Q: The target is a RapZ C-terminal domain-containing protein from the Parcubacteria group.

Target sequence: MITLMSWGHKYGNPPANFKFDVSYFKNPWREKETRYSNRETIISFMEQQEGVNKFINNLVQMLVDLNEQFEEEEVKVAICCSAGEYRSPAIVELIGKELSKRKVKCVINHSKESLI

Starting minibinder: MLKIRPGYTPLQRAEKRLRGAQLARKALLSARTLAQSWQALGVKPEQLQAFVHRRGRRRIVTLAEYVRVDLPRVDPLIVRNARAHGAQARRAS

A: All structures and binding outcomes here are predictions, with no affinity measurements behind them.

Q: What happens when the binder takes threonine in place of Leu41 and glutamate in place of Ala50?

A: It is predicted to bind far worse. Leu41 rests against target Gly51 and Ala50 grazes target Phe18, but the variant has no reliable pose. Neither swap can be blamed individually.

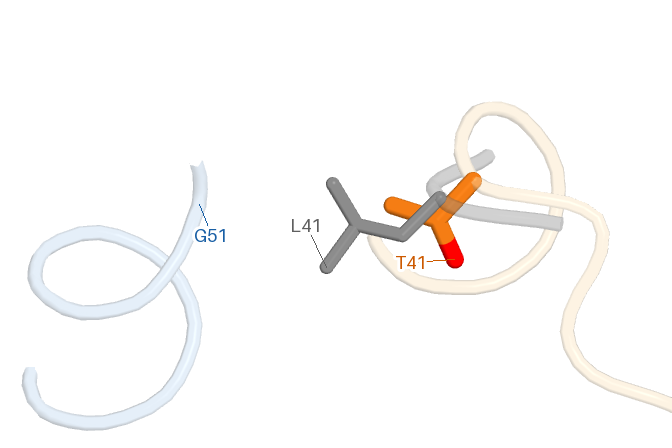
Threonine in place of Leu41 near target Gly51, with the old side chain gray, the new orange and the target blue. Dashes in these pictures mark polar contacts in a single prediction; a bond that most other predictions lack is treated as absent in the text.

Q: And glutamine in place of Met1, with glycine in place of Gln47?

A: The pair is expected to help greatly and becomes the running best. Position 1 gives up contacts with target Gln69, Phe70 and Glu73, while Gly47 forms a backbone hydrogen bond with target Asp21, which Gln47 only brushes. The pose also shifts, so the credit cannot be divided.

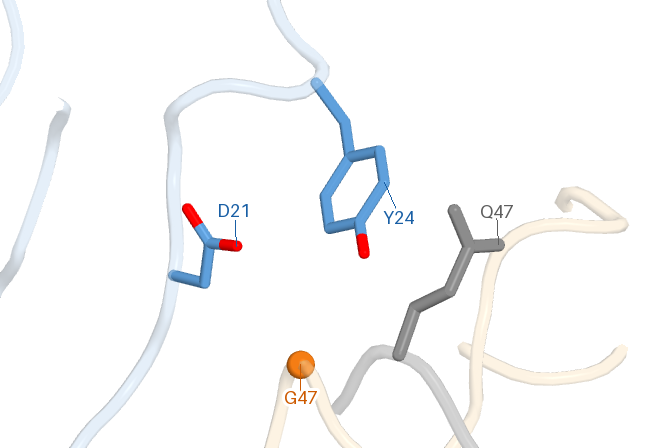
Glycine in place of Gln47, beside target Asp21 and Tyr24.

Q: What about histidine in place of Ala50 and alanine in place of Arg58?

A: Predicted binding is far worse. In the running best, Ala50 lies against target Phe18 and Arg58 hydrogen-bonds to the backbone of target Ala16. The variant cannot be placed reliably; crowding or the missing bond could be responsible.

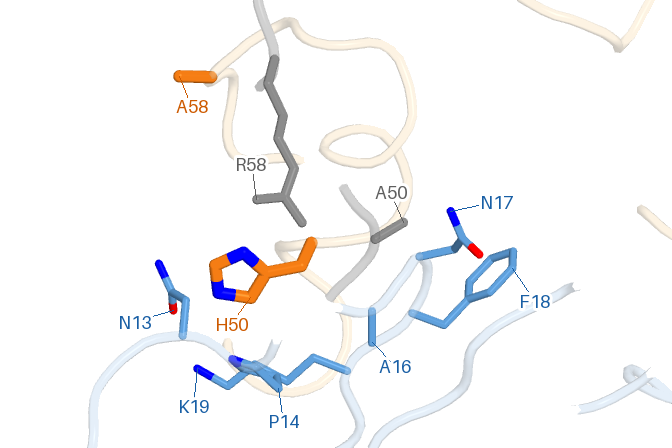
Histidine in place of Ala50 and alanine in place of Arg58, near target Ala16 and Phe18.

Q: How does valine in place of Ala27 fare?

A: It is expected to hurt. This first-helix position stays against target Asp65 and trades target Gln69 for Leu66. Valine branches close to the backbone, which may suit a snug helical site poorly.

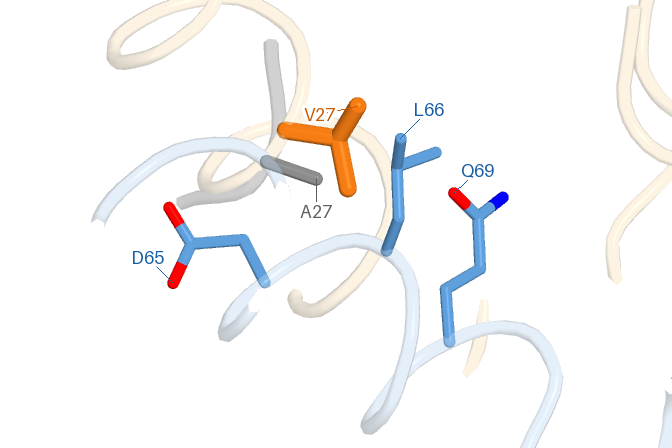
Valine in place of Ala27, with target Asp65, Leu66 and Gln69.

Q: Methionine in place of Leu71?

A: Predicted binding is about the same, so leucine stays. From the second helix, leucine only skims target Leu66, Gln69 and Phe70, and methionine only Leu66, suggesting little is at stake.

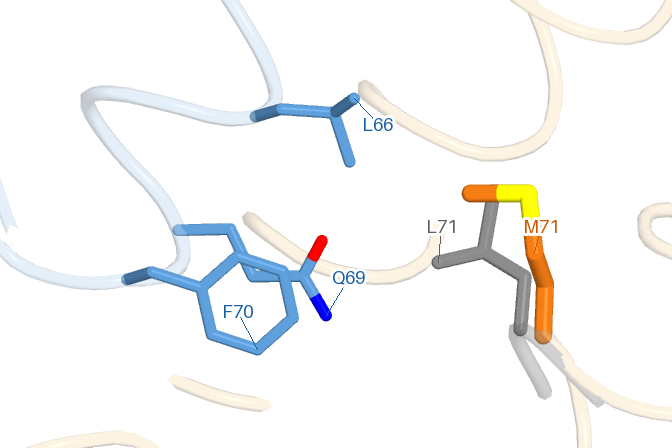
Methionine in place of Leu71, near target Leu66, Gln69 and Phe70.

Q: What does glutamine in place of Leu41 do?

A: This design is predicted to bind better and becomes the running best. Leu41, in the first helix, has no lasting contact by now, whereas glutamine lightly touches target Phe25, Gly51, Lys54 and Phe55. Binder Trp38 also reaches target Phe25. A long polar side chain may suit this edge of the interface.

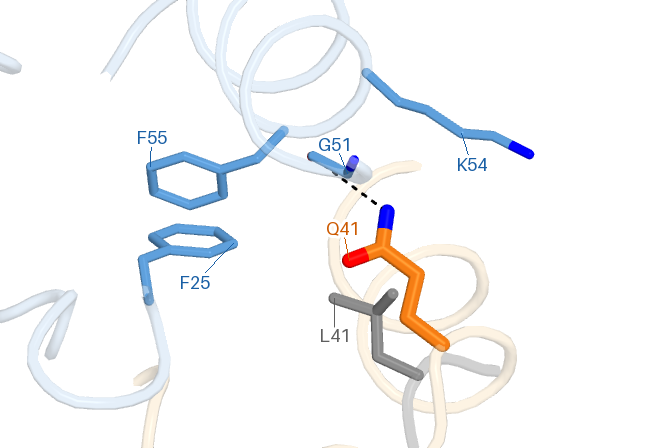
Glutamine in place of Leu41, among target Phe25, Gly51, Lys54 and Phe55.

Q: And a round with arginine in place of Lys3 and leucine in place of Gln41?

A: Together they are expected to hurt. Position 3 exchanges a glancing contact with target Glu71 for a hydrogen bond to target Gln69's backbone, while binder Gln1 and Leu2 lose their current holds on target Gln69 and Glu71. Leucine also forfeits glutamine's light contacts.

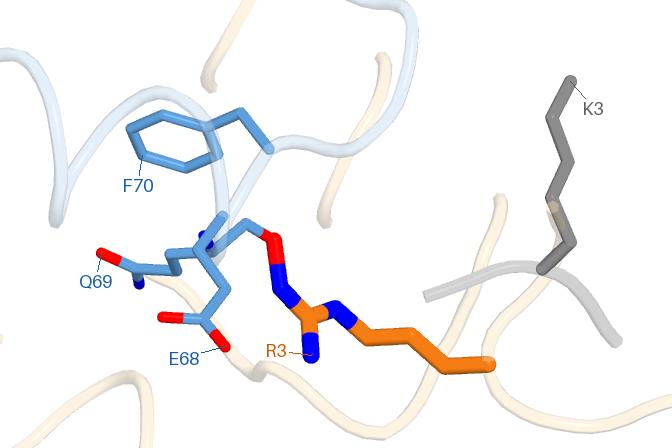
Arginine in place of Lys3, near target Glu68, Gln69 and Phe70.

Q: Isoleucine in place of Ala27?

A: The design is predicted to bind far worse. Isoleucine keeps target Asp65 and Leu66 and adds Gln69, but binder Gln1 and Leu2 let go, and binder Arg19 loses its salt bridge to target Glu68. Together with valine's result, this suggests that bulk here unsettles neighboring contacts.

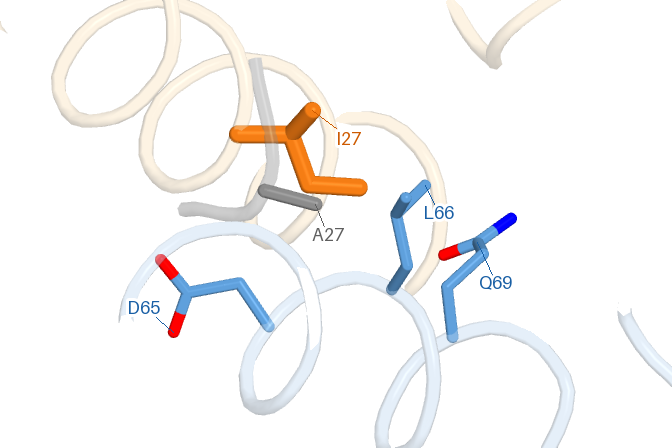
Isoleucine in place of Ala27, with target Asp65, Leu66 and Gln69.

Q: What of methionine in place of Gln1, plus valine in place of Ile4?

A: These swaps are expected to hurt badly, leaving no dependable pose. Gln1 bonds backbone to backbone with target Gln69 and Ile4 has no steady partner, so the contacts don't explain why these side chains would matter.

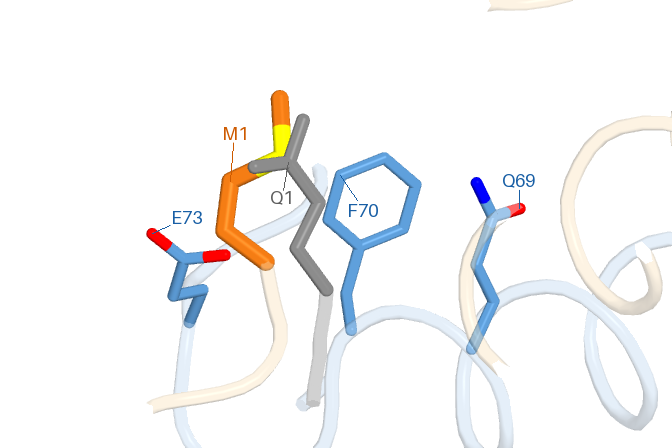
Methionine in place of Gln1, near target Gln69, Phe70 and Glu73.

Q: Arginine in place of Lys3, on its own?

A: It is predicted to bind far worse, with an uncertain pose. Lys3 only grazes target Glu71 and the charge is preserved, so the size of the loss is unexplained.

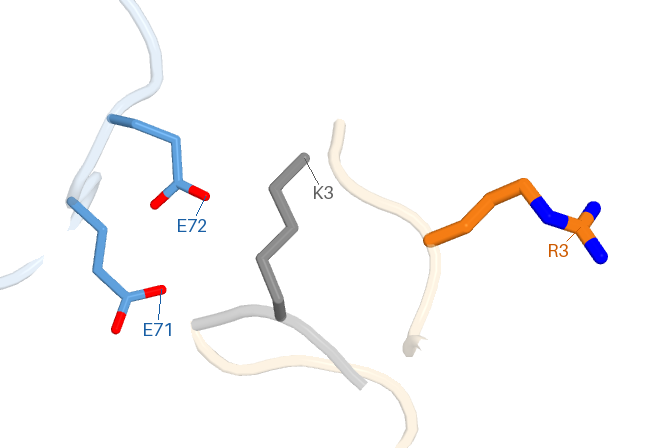
Arginine in place of Lys3, beside target Glu71 and Glu72.

Q: How about methionine in place of Gln1 with leucine in place of Gln41?

A: Restoring both is expected to hurt greatly. Gln1's backbone bond and Gln41's light contacts give way to an unresolved pose. Gly47 is still present, so it apparently cannot deliver the earlier gain alone.

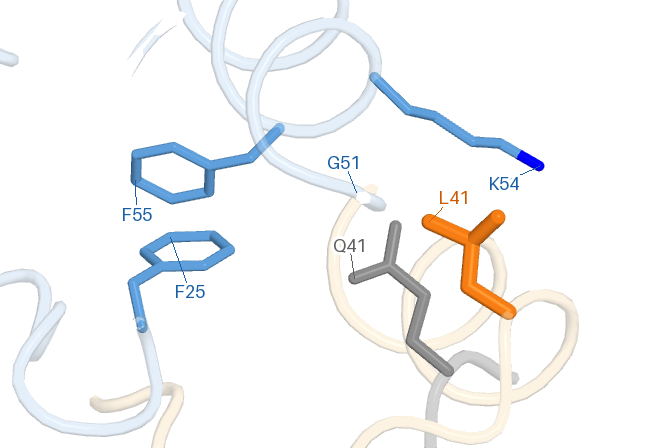
Leucine in place of Gln41, among target Phe25, Gly51, Lys54 and Phe55.

Q: Valine in place of Ala50?

A: Predicted binding is again far worse, with no trustworthy pose. Alanine sits in the binder's first strand against target Phe18. Every larger residue tried there accompanies a steep loss, and this round isolates the position, suggesting little spare room.

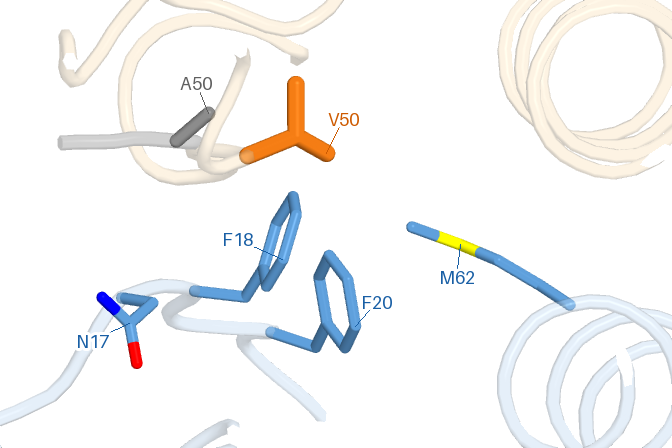
Valine in place of Ala50, near target Phe18, Phe20 and Met62.

Q: And valine in place of Ser30?

A: That is expected to hurt severely. Serine nestles against target Gln61 and Met62 and hydrogen-bonds to target Asp65. Valine is bulkier and lacks the hydroxyl, which may be why no clear pose emerges.

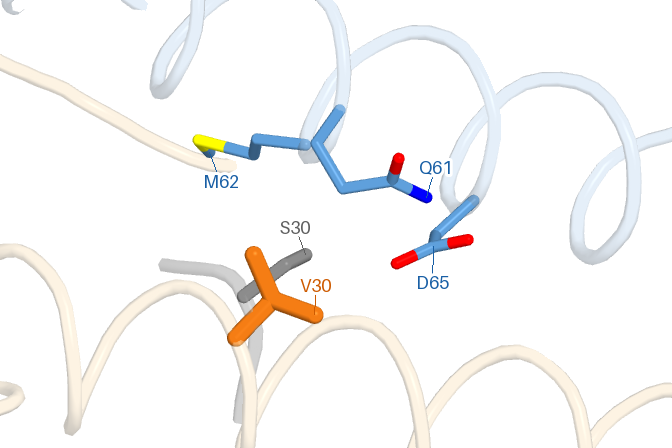
Valine in place of Ser30, with target Gln61, Met62 and Asp65.

Q: What does valine in place of Gly47 do?

A: The variant is predicted to bind far worse and has no settled pose. Glycine's backbone bonds to target Asp21, and valine's branching may disfavor the loop shape this requires.

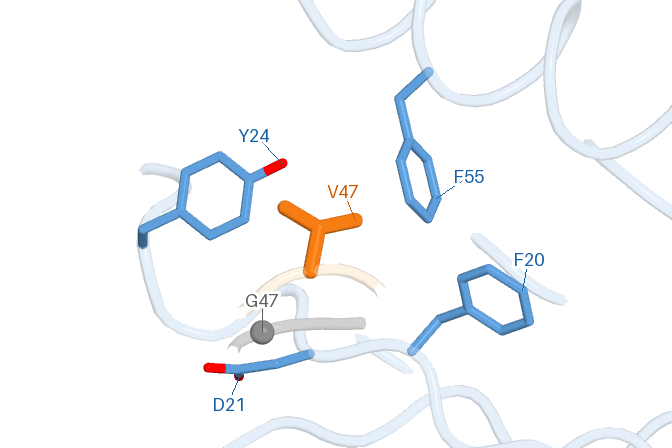
Valine in place of Gly47, near target Phe20, Asp21 and Tyr24.

Q: Glutamate in place of Arg19, with threonine in place of Ala31?

A: Expect the pair to hurt greatly; no reliable pose remains. Arg19's salt bridge with target Glu68 could turn into repulsion, and threonine could crowd target Met62 where alanine fits. Either or both may matter.

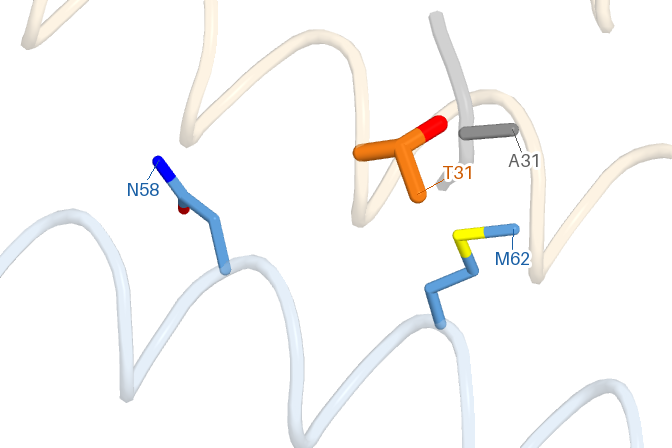
Threonine in place of Ala31, beside target Asn58 and Met62.

Q: How do asparagine in place of Leu2 and arginine in place of Gly47 fare?

A: Predicted binding is essentially unchanged, and the running best stands. Arginine keeps the backbone bond to target Asp21, adds a salt bridge to it and hydrogen-bonds to target Ser23. However, binder positions 1 and 2 release target Gln69 and Glu71, so gains and losses may cancel.

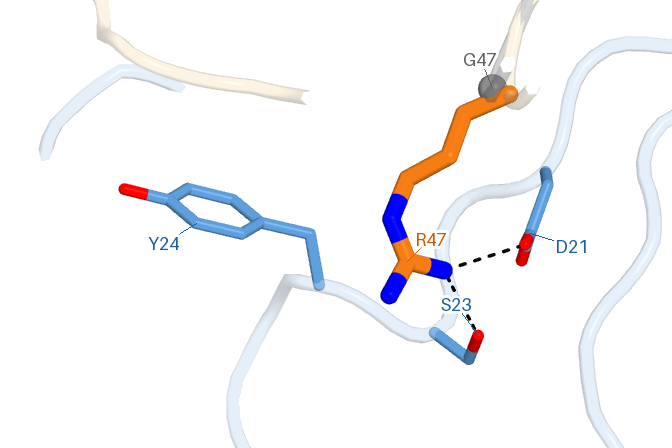
Arginine in place of Gly47, with target Asp21, Ser23 and Tyr24.

Q: Serine in place of Ala24, with tyrosine in place of Gly47?

A: This design is predicted to bind worse. Serine hydrogen-bonds to target Gln69, which alanine only skims, and tyrosine keeps the backbone bond while leaning on target Asp21 and Tyr24. Contacts lost by binder Gln1, Leu2 and Arg19 may outweigh these additions.

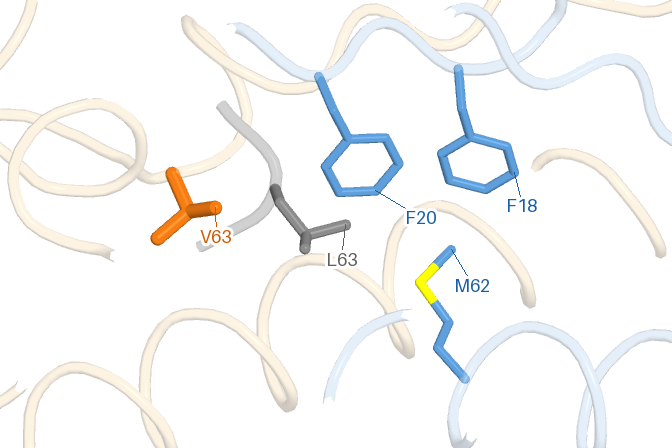
Valine in place of Leu63, near target Phe18, Phe20 and Met62.

Q: What about the round that comes just before that one, with valine in place of Lys3 and valine in place of Leu63?

A: Those swaps are expected to hurt greatly, more than the serine and tyrosine pair, and leave the pose uncertain. Lys3 brushes target Glu71, while Leu63 reaches from the second helix to target Phe18 and Met62. Valine may be too short there, but position 3 is sensitive too.

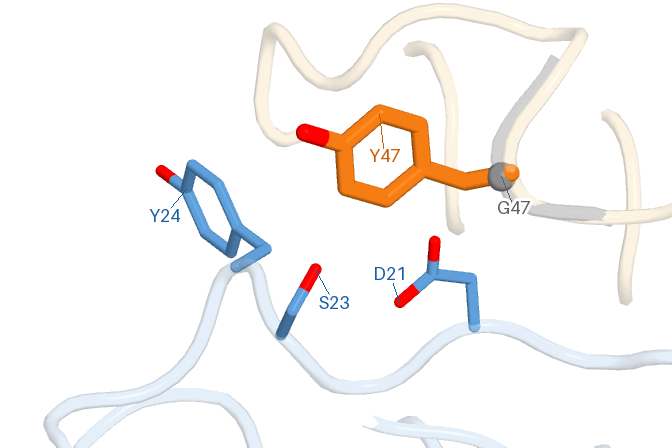
Tyrosine in place of Gly47, with target Asp21, Ser23 and Tyr24.

Q: And asparagine in place of Leu23, with tyrosine in place of Phe51?

A: The result is predicted to bind far worse. Asparagine stays against target Glu68 and Gln69, adding a bond to Glu68's backbone. Tyrosine keeps target Asn17 and Lys19 but trades Asn13 and Phe18 for Ala16. Binder Gln1, Leu2 and Arg19 lose contacts too, and neither swap is isolated.

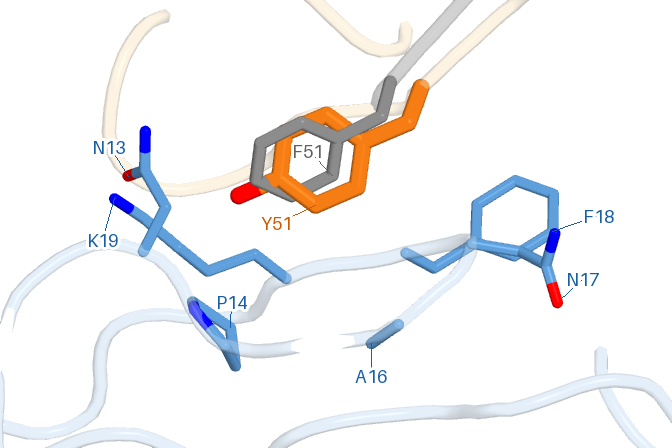
Tyrosine in place of Phe51, near target Asn13, Ala16, Asn17, Phe18 and Lys19.

Q: Which design is best overall?

A: The one with glutamine in place of Met1, glycine in place of Gln47 and glutamine in place of Leu41. It is predicted to bind far better than the start.

Final sequence: QLKIRPGYTPLQRAEKRLRGAQLARKALLSARTLAQSWQAQGVKPEGLQAFVHRRGRRRIVTLAEYVRVDLPRVDPLIVRNARAHGAQARRAS

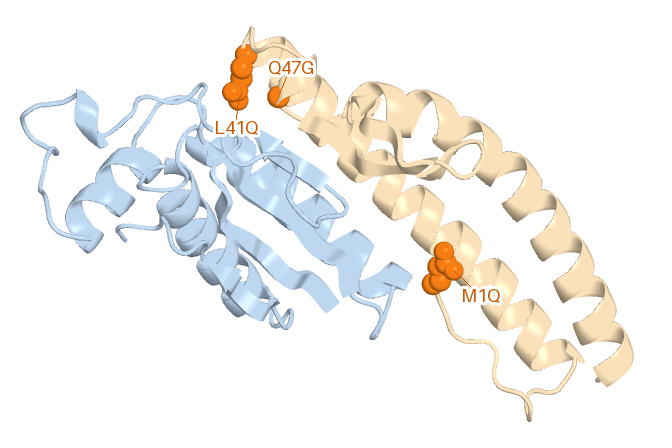
The final complex, with the target pale blue, the binder pale orange and the changed side chains as orange spheres.

Q: What does this target want from a binder?

A: The predictions favor a helix with hydrophobic Leu34 and Trp38 on target Phe55, positive Arg19 and Lys26 facing target Glu68 and Asp65, a small Ala27, and Ser30 bonding to target Asp65. Alongside, binder residues 47, 49 and 51 pair backbones with target Asp21, Lys19 and Asn17, while the binder's small Ala50 and larger Phe51, Leu63 and Tyr66 cover target Phe18. Glutamine is favored at binder position 41 and, in combination, at position 1.

They disfavor branched side chains at binder positions 27, 30, 47 and 50, and replacing Lys3. Added contacts bring no predicted gain in the rounds where the binder's Gln1, Leu2 and Arg19 lose their grip.